Side-chain swaps in a nanobody against HigA

The target is a HigA family addiction module antidote protein from Pseudomonadota.

Target sequence: MTRPVRPSSPPPAPPAGVPLRAPQHPGRFLERHYLVPLGLSQSETARRLGISRRRLHELVQGQRAMTPDTAIRCALAFGLPAATWLALQADWDSYHAWKQLRHAALPSRAPAPALAA

Starting nanobody, numbered sequentially rather than by an antibody scheme: QLQLQESGPGLVKPSETLSLTCTVSGGSISTRGTYWGWIRQPPGKGLEWIGDILSSGYAIYNPSLENRVTISVDTSKNQFSLKLSSVTAADTAVYYCARKTVGGLEGFGGEVRGQGTLVTVSS

This is the structural model for those sequences.
Amino acid sequence: MTRPVRPSSPPPAPPAGVPLRAPQHPGRFLERHYLVPLGLSQSETARRLGISRRRLHELVQGQRAMTPDTAIRCALAFGLPAATWLALQADWDSYHAWKQLRHAALPSRAPAPALAA
Amino acid sequence: QLQLQESGPGLVKPSETLSLTCTVSGGSISTRGTYWGWIRQPPGKGLEWIGDILSSGYAIYNPSLENRVTISVDTSKNQFSLKLSSVTAADTAVYYCARKTVGGLEGFGGEVRGQGTLVTVSS
Repeated sequence: MTRPVRPSSPPPAPPAGVPLRAPQHPGRFLERHYLVPLGLSQSETARRLGISRRRLHELVQGQRAMTPDTAIRCALAFGLPAATWLALQADWDSYHAWKQLRHAALPSRAPAPALAA
Repeated sequence: QLQLQESGPGLVKPSETLSLTCTVSGGSISTRGTYWGWIRQPPGKGLEWIGDILSSGYAIYNPSLENRVTISVDTSKNQFSLKLSSVTAADTAVYYCARKTVGGLEGFGGEVRGQGTLVTVSS
């Protein structure tokens, strides 16, 4: 008599306010919605924001956070409030923090093979 | 002298669509390096950005509103418009249109704002 295979537990739901799908990084949002449509180079944008070209590149690549300092500079340049830039960053951060926490909480091993009948 | 004027109904019933037009005078809506926006201020609250549009028709919306908002441009009439669907009392606000230019270290991006128009959502 084979024991029934116990179904795996459903994954825990994220806390309220955490995006269910991967959100767009605010640096990607900046590039896609402002830099490209307005025809602004990263070099010109960095000069207008008063930040280094490398800092801007890392932001656009999603490798650097939209900090409050950068959010204020973007608000001055593009008129999108700093709170909006920071909300985009908060969505990104909460999504990845949940993903990291959930990954760390689950054992890193292969599922047991199903028992043959 | 660039001037912007909002127009549209001041009273909108709940669940209907709020529709506003901004007429631009003293300048062209197609001017390079400019973009055109809608912002609003609910009673007793701060300004909220709704969205921006380029003369090409490329629009950018506040993510909190994007499923209800459409912004469009009519270059032949030198106008751009806002439609906000499924309105509730929370959408009661003074609505402003604006011309924006990219700013930087030397100051804010340029913003020329209309006088604003109150839209009340009420039965």

All structures and binding effects described here are computed predictions, not measurements.

1. In the binder's CDR1, Y35 rests against target L38 and F78 and hydrogen-bonds to the F78 backbone. What does Y35D do? Prediction: A loss against the starting design, which remains the parent. No reliable binding pose emerges, probably because a short, charged aspartate is a poor partner for these nonpolar residues.

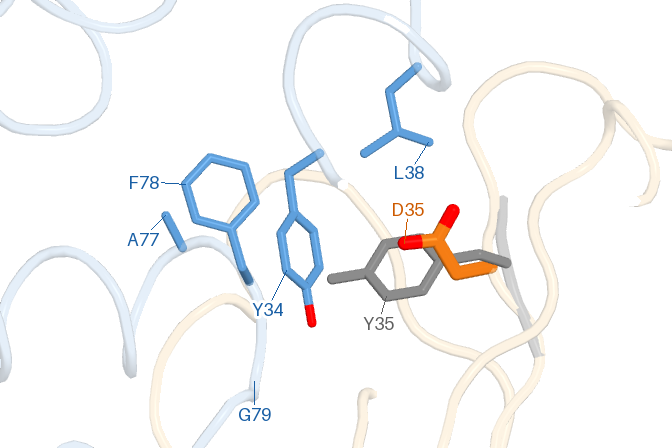
Y35D laid onto the parent's pose, with the old side chain gray, the new one orange and target residues, including L38 and F78, blue. The close-ups each come from a single predicted structure, whose polar contacts are dashed; the text counts only contacts that most of the models share.

2. Binder I60 in CDR2 touches target H33 and Y34. In CDR3, L105 meets target R48, L49 and G50, while F108 covers target L76. How do I60T, L105G and F108A fare together? Prediction: The variant comes out behind, with no dependable placement. Removing so much nonpolar surface may be the cause, but no single swap can be blamed.

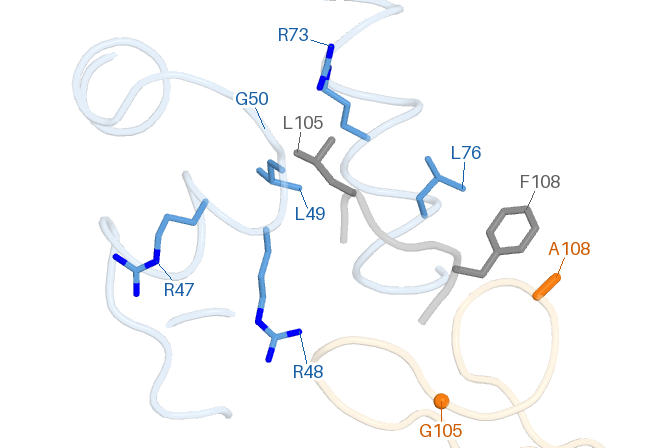
L105G and F108A on the parent's pose, near target R48, L49, G50 and L76.

3. Binder Y58 in CDR2 hydrogen-bonds to target H33 and the R32 backbone and touches P37. In CDR3, T101 grazes target A77, and V102 sits against target L38, R48 and F78. What follows from Y58L, T101V and V102F? Prediction: A loss, with an uncertain pose. Leucine cannot make tyrosine's side-chain hydrogen bonds, which is one possible contributor.

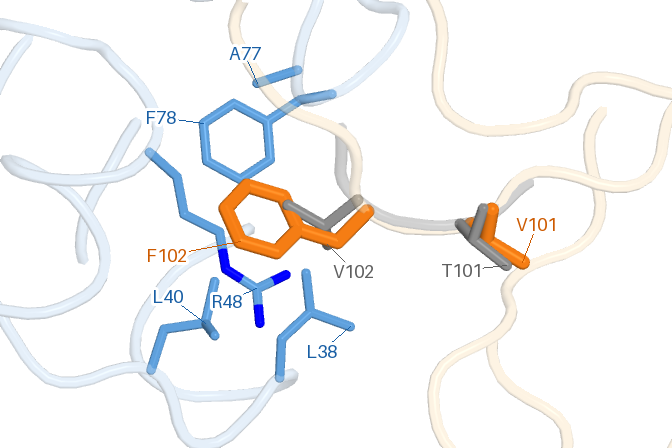
V102F and T101V beside target L38, R48, A77 and F78.

4. Does Y35A, which removes the binder ring lying against target L38 and F78, help or hurt? Prediction: It comes out behind and cannot be placed with confidence. Since uncharged alanine loses as aspartate does, the tyrosine's ring or hydroxyl probably matters in its own right.

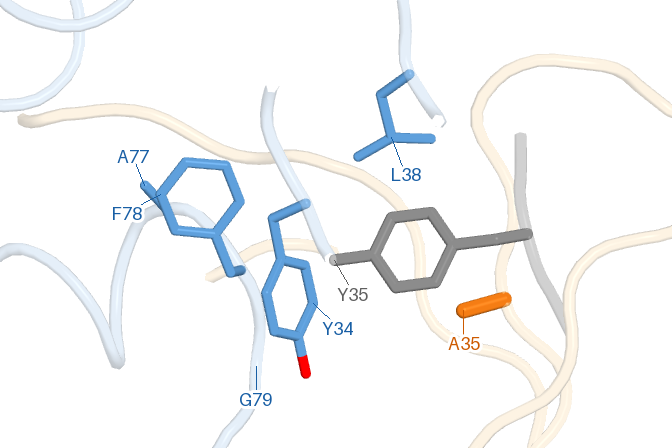
Y35A with target Y34, L38 and F78.

5. Binder V102 touches target R48 as well as L38 and F78. What is the effect of V102D? Prediction: A loss, with no convincing complex. Aspartate could in principle pair with the arginine, but burying its charge beside leucine and phenylalanine probably costs too much.

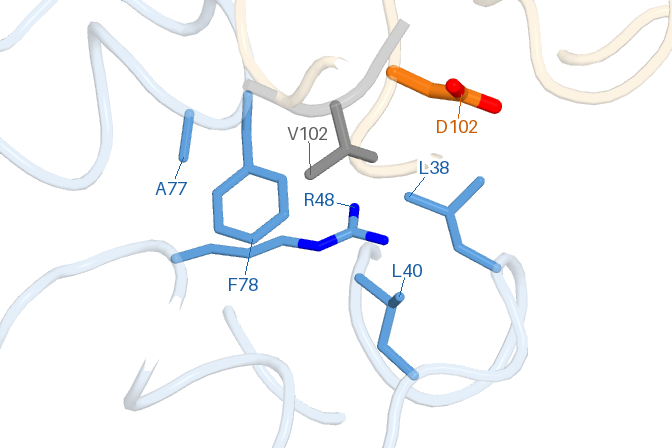
V102D among target L38, L40, R48 and F78.

6. Glutamate reaches one carbon farther than aspartate. How does V102E do at the same site, beside target L38, R48 and F78? Prediction: This swap also comes out behind the parent, its pose unresolved. The site seems to disfavor an acid of either length.

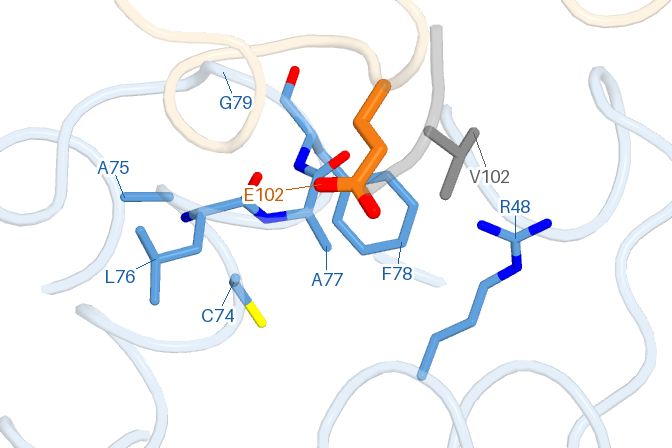
V102E overlaid on the parent's pose, with target R48, A77 and F78.

7. Binder Y58 contacts target R32, H33 and P37, V102 contacts target L38, R48 and F78, and L105 lies along target R48 to G50. What comes of Y58T, V102Q and L105Y? Prediction: The set brings a loss and no trustworthy pose. Polar glutamine may suit valine's site poorly, and threonine may lack tyrosine's reach, though the effects cannot be separated.

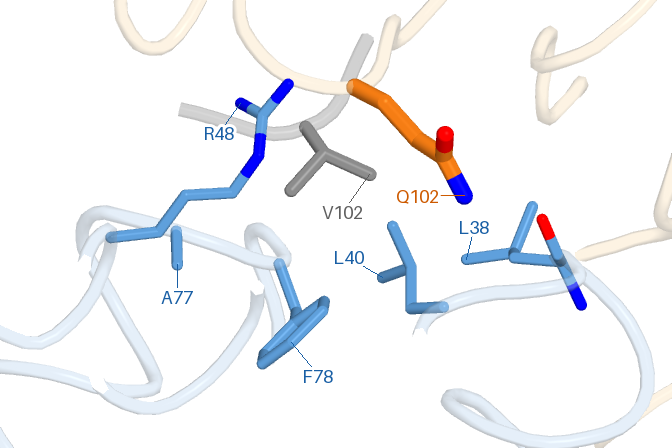
V102Q on the parent's pose, near target L38, R48 and F78.

8. Binder I60 leans on target H33 and Y34. What happens when I60V trims one carbon? Prediction: A gain, and this variant becomes the parent. V60 keeps both contacts and adds target F29. The smaller branched side chain may settle more easily against these helical residues.

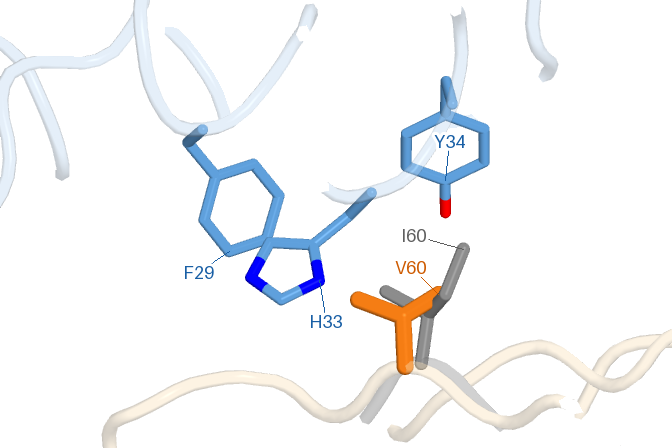
I60V with target F29, H33 and Y34.

9. Binder Y58 lies against target H33 and P37, with hydrogen bonds to H33 and the R32 backbone. How does Y58K compare? Prediction: It comes out behind. K58 retains only the P37 contact. A flexible lysine probably holds its polar group in place less well than a ring does, and its charge may be unwelcome near target R32.

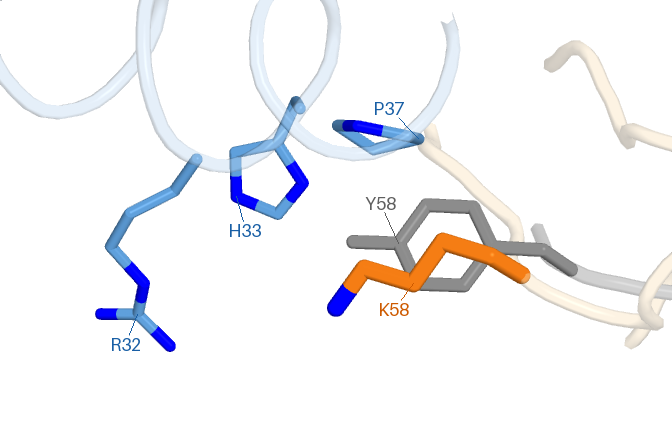
Y58K beside target R32, H33 and P37.

10. Binder L54 in CDR2 touches target P37, and V102 now meets target L40, R48 and F78. The backbone of G103 in CDR3 hydrogen-bonds to target R48 and A77. What do L54W, V102Y and G103D yield? Prediction: A large loss, without a reliable pose. All three add bulk, so crowding is plausible, as is disturbance of the loop shape that glycine allows.

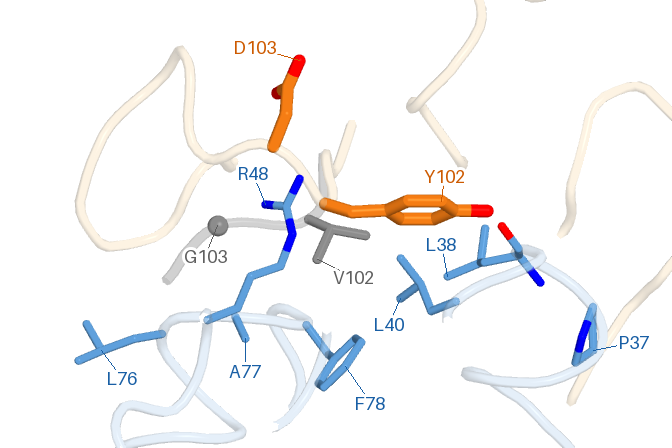
V102Y and G103D laid onto the parent's pose, with target L40, R48, A77 and F78.

11. Binder Y58 bonds to target R32 and H33, K100 in CDR3 skims target F78 to L80, and G103 bonds to target R48 and A77. Where do Y58W, K100Y and G103T leave the design? Prediction: Far behind, with its placement unclear. This set and the previous one both replace G103, which suggests a need for glycine without isolating it.

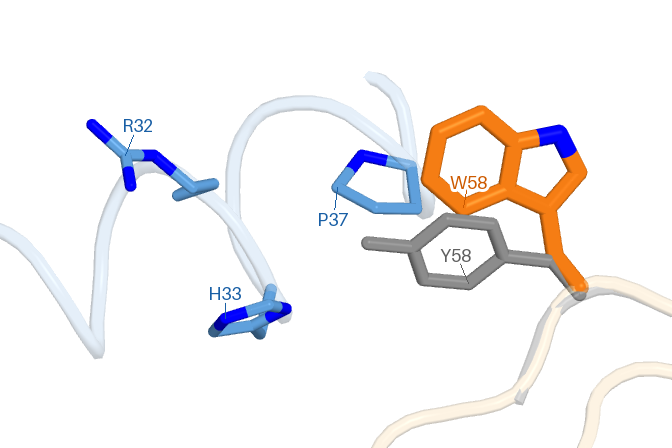
Y58W on the parent's pose, beside target R32, H33 and P37.

12. Binder V102 contacts target L40, R48 and F78, while G109 in CDR3 makes only a backbone hydrogen bond with target L76. What results from V102F with G109Y? Prediction: The pair comes out ahead and is carried forward. F102 meets target Y34, L38 and F78. Y109 bonds through its backbone to target L76 and A77 and covers A77 to G79. Binder Y35 shifts its hydrogen bond from target F78 to H33, and binder D52 and V60 lose contacts with target Y34. The added packing may outweigh those losses, though neither swap is tested alone.

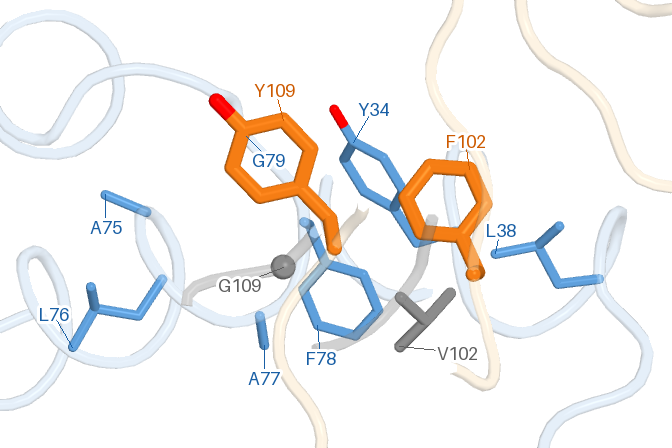
V102F and G109Y with target Y34, L38 and L76 to G79.

13. Binder Y109 spans target A77, F78 and G79, with backbone bonds to L76 and A77. What does Y109I change? Prediction: It causes a large loss. I109 touches target L76, A77 and G79 but gives up F78 and both backbone bonds, although binder D52 regains its bond to target Y34. Isoleucine's branching close to the backbone may fit this stretch less well than a flat ring.

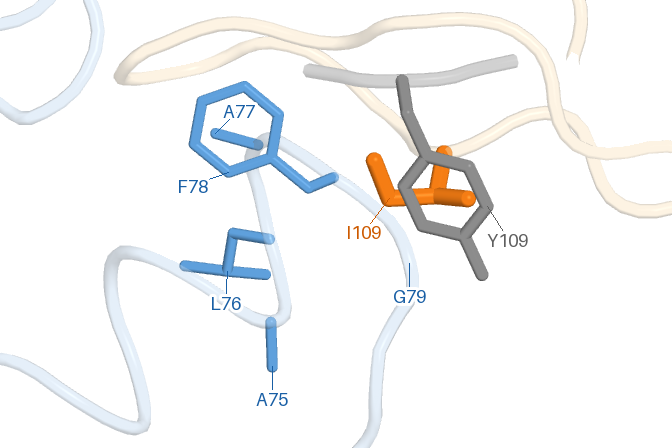
Y109I along target A75 to G79.

14. Binder Y35 contacts target H33, Y34 and L38, D52 in CDR2 hydrogen-bonds to target H33, and F102 touches target Y34, L38 and F78. How do Y35I, D52L and F102Y perform? Prediction: They come out far behind, with no credible pose. Removing two hydrogen-bonding side chains while adding a hydroxyl to a largely nonpolar site may explain it.

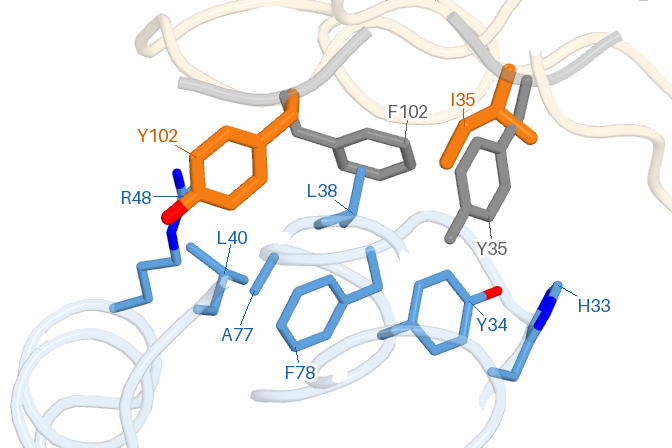
F102Y and Y35I overlaid on the parent's pose, near target H33, Y34, L38 and F78.

15. In the parent, L54 only brushes target P37, Y58 has no consistent partner, and F102 touches target Y34, L38 and F78. What do L54F, Y58H and F102V bring? Prediction: A gain, making this the new parent. F54 covers target Y34, P37 and L38, while H58 bonds to target H33 and touches P37. V102 nestles among target L38, L40, R48 and F78, its backbone bonding to R48. Binder Y35, D52 and G103 recover hydrogen bonds to target F78, Y34 and A77, respectively, though a few other contacts go. A ring may fit better at 54 than at 102, but the credit belongs to the whole set.

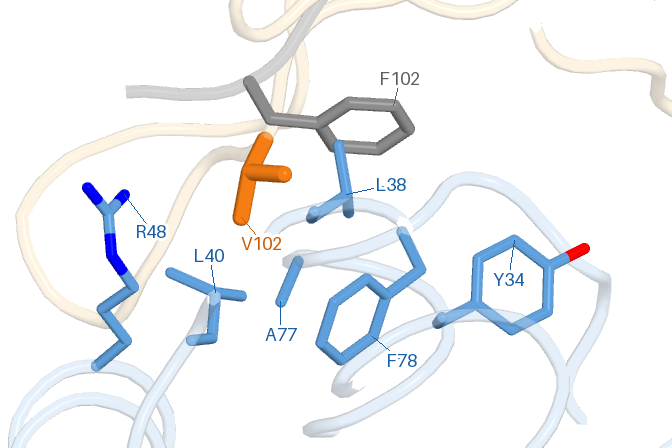
F102V among target L38, L40, R48 and F78.

16. Binder V60 meets target F29, H33 and Y34, V102 sits among target L38, L40, R48 and F78, and Y109 covers target F78 and G79. What is expected of V60L, V102W and Y109M? Prediction: A large loss, and the pose is indeterminate. Larger residues may overfill the two valine sites, and losing the ring at 109 could add to the cost.

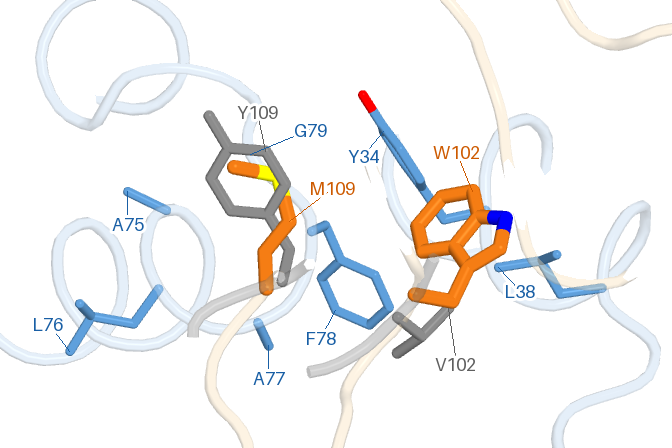
V102W and Y109M with target Y34, L38, F78 and G79.

17. Binder Y35 touches target Y34 and L38 and bonds to the F78 backbone. F54 covers target Y34, P37 and L38, and F108 rests on target L76. How do Y35W, F54V and F108Q compare? Prediction: The variant comes out far behind. W35 contacts target Y34, L38 and F78 without the hydrogen bond, V54 reaches only P37, and Q108 finds no stable partner. Binder D52 and H58 lose their hydrogen bonds too, and framework W49 leaves target P81, suggesting a general loosening.

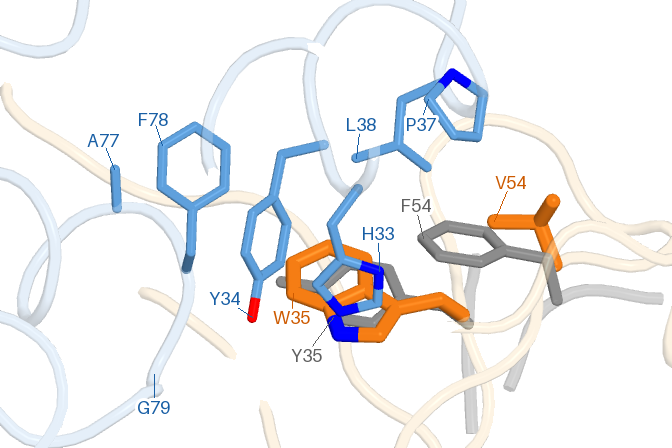
Y35W and F54V near target Y34, P37, L38 and F78.

18. In the binder's CDR3, G104 lightly contacts target R48, L76 and A77, and F108 lies against L76. What follows from G104Q and F108Y? Prediction: A large loss, with no well-defined complex. Glutamine may restrict the loop, or the new hydroxyl may be poorly accommodated, but the contacts do not settle the cause.

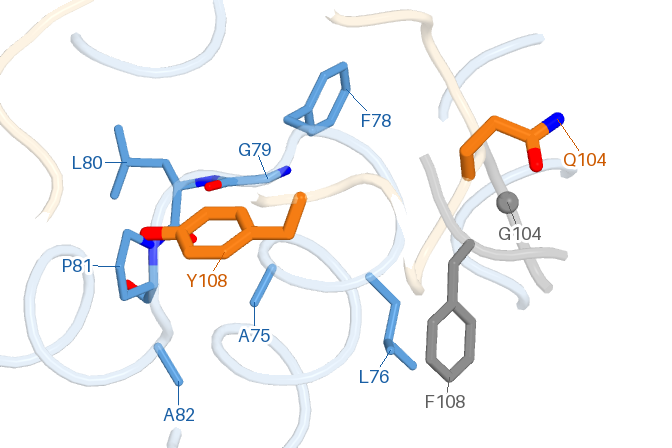
F108Y and G104Q on the parent's pose, with target A75, L76 and F78 to A82.

19. Binder G33 in CDR1 grazes target L38, F54 covers target Y34, P37 and L38, and Y109 lies on target F78 and G79. What do G33K, F54M and Y109M do? Prediction: They come out far behind. K33 bonds to the backbone of target L38 and G39 and touches L40, and both methionines keep the rings' partners. Binder V102 loses target L38, and framework P63 loses target L88. These contacts do not readily explain so large a loss, though methionine may pack less firmly than a ring.

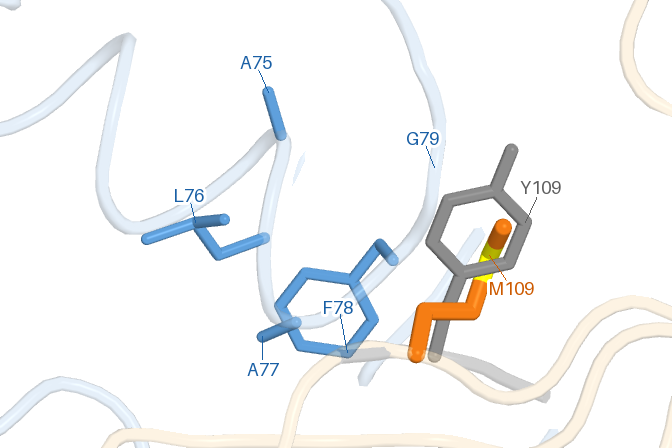
Y109M beside target A75 to G79.

The best design overall comes from trial 15. It carries L54F, Y58H, I60V and G109Y and comes out far ahead of the start in the prediction, with moderate confidence in its modelled interface.

Final sequence: QLQLQESGPGLVKPSETLSLTCTVSGGSISTRGTYWGWIRQPPGKGLEWIGDIFSSGHAVYNPSLENRVTISVDTSKNQFSLKLSSVTAADTAVYYCARKTVGGLEGFYGEVRGQGTLVTVSS

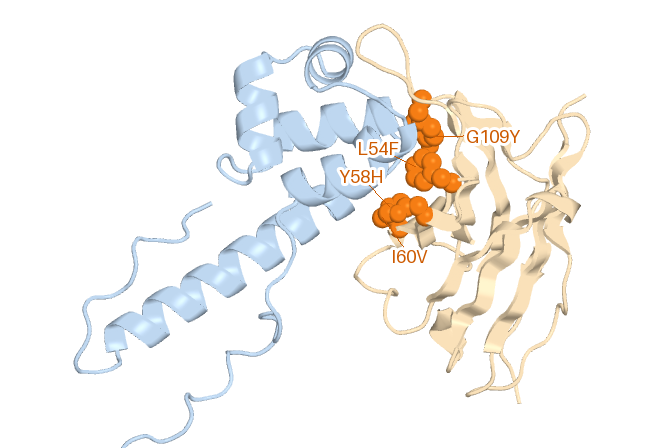
The final complex, with the target pale blue, the binder pale orange and side chains that differ from the start as orange spheres.

The predictions favor a binder that covers the largely nonpolar patch around target Y34, L38 and F78. Tyrosine at binder position 35 supplies both packing and a hydrogen bond, and phenylalanine at 54 does well alongside valine at 102. Phenylalanine at 102 appears in both a gain and a loss, so its value may depend on its neighbors. Near target H33, the preferred residues are a compact valine at 60 and a hydrogen-bonding ring, such as histidine, at 58.

Along target L76 to G79, the models favor binder F108 and Y109, while the backbones of G103 and L105 hold target R48. Binder D52 bonds to target Y34. Framework W49 rests on target L80, P81 and T84, and framework P63 on target L88, although neither is varied.

The predictions argue most directly against acids at binder position 102, alanine or aspartate at 35, lysine at 58 and isoleucine at 109. Replacing G103, G104 or F108, or putting tyrosine or tryptophan at 102, also accompanies predicted losses, but that evidence comes only from combined swaps.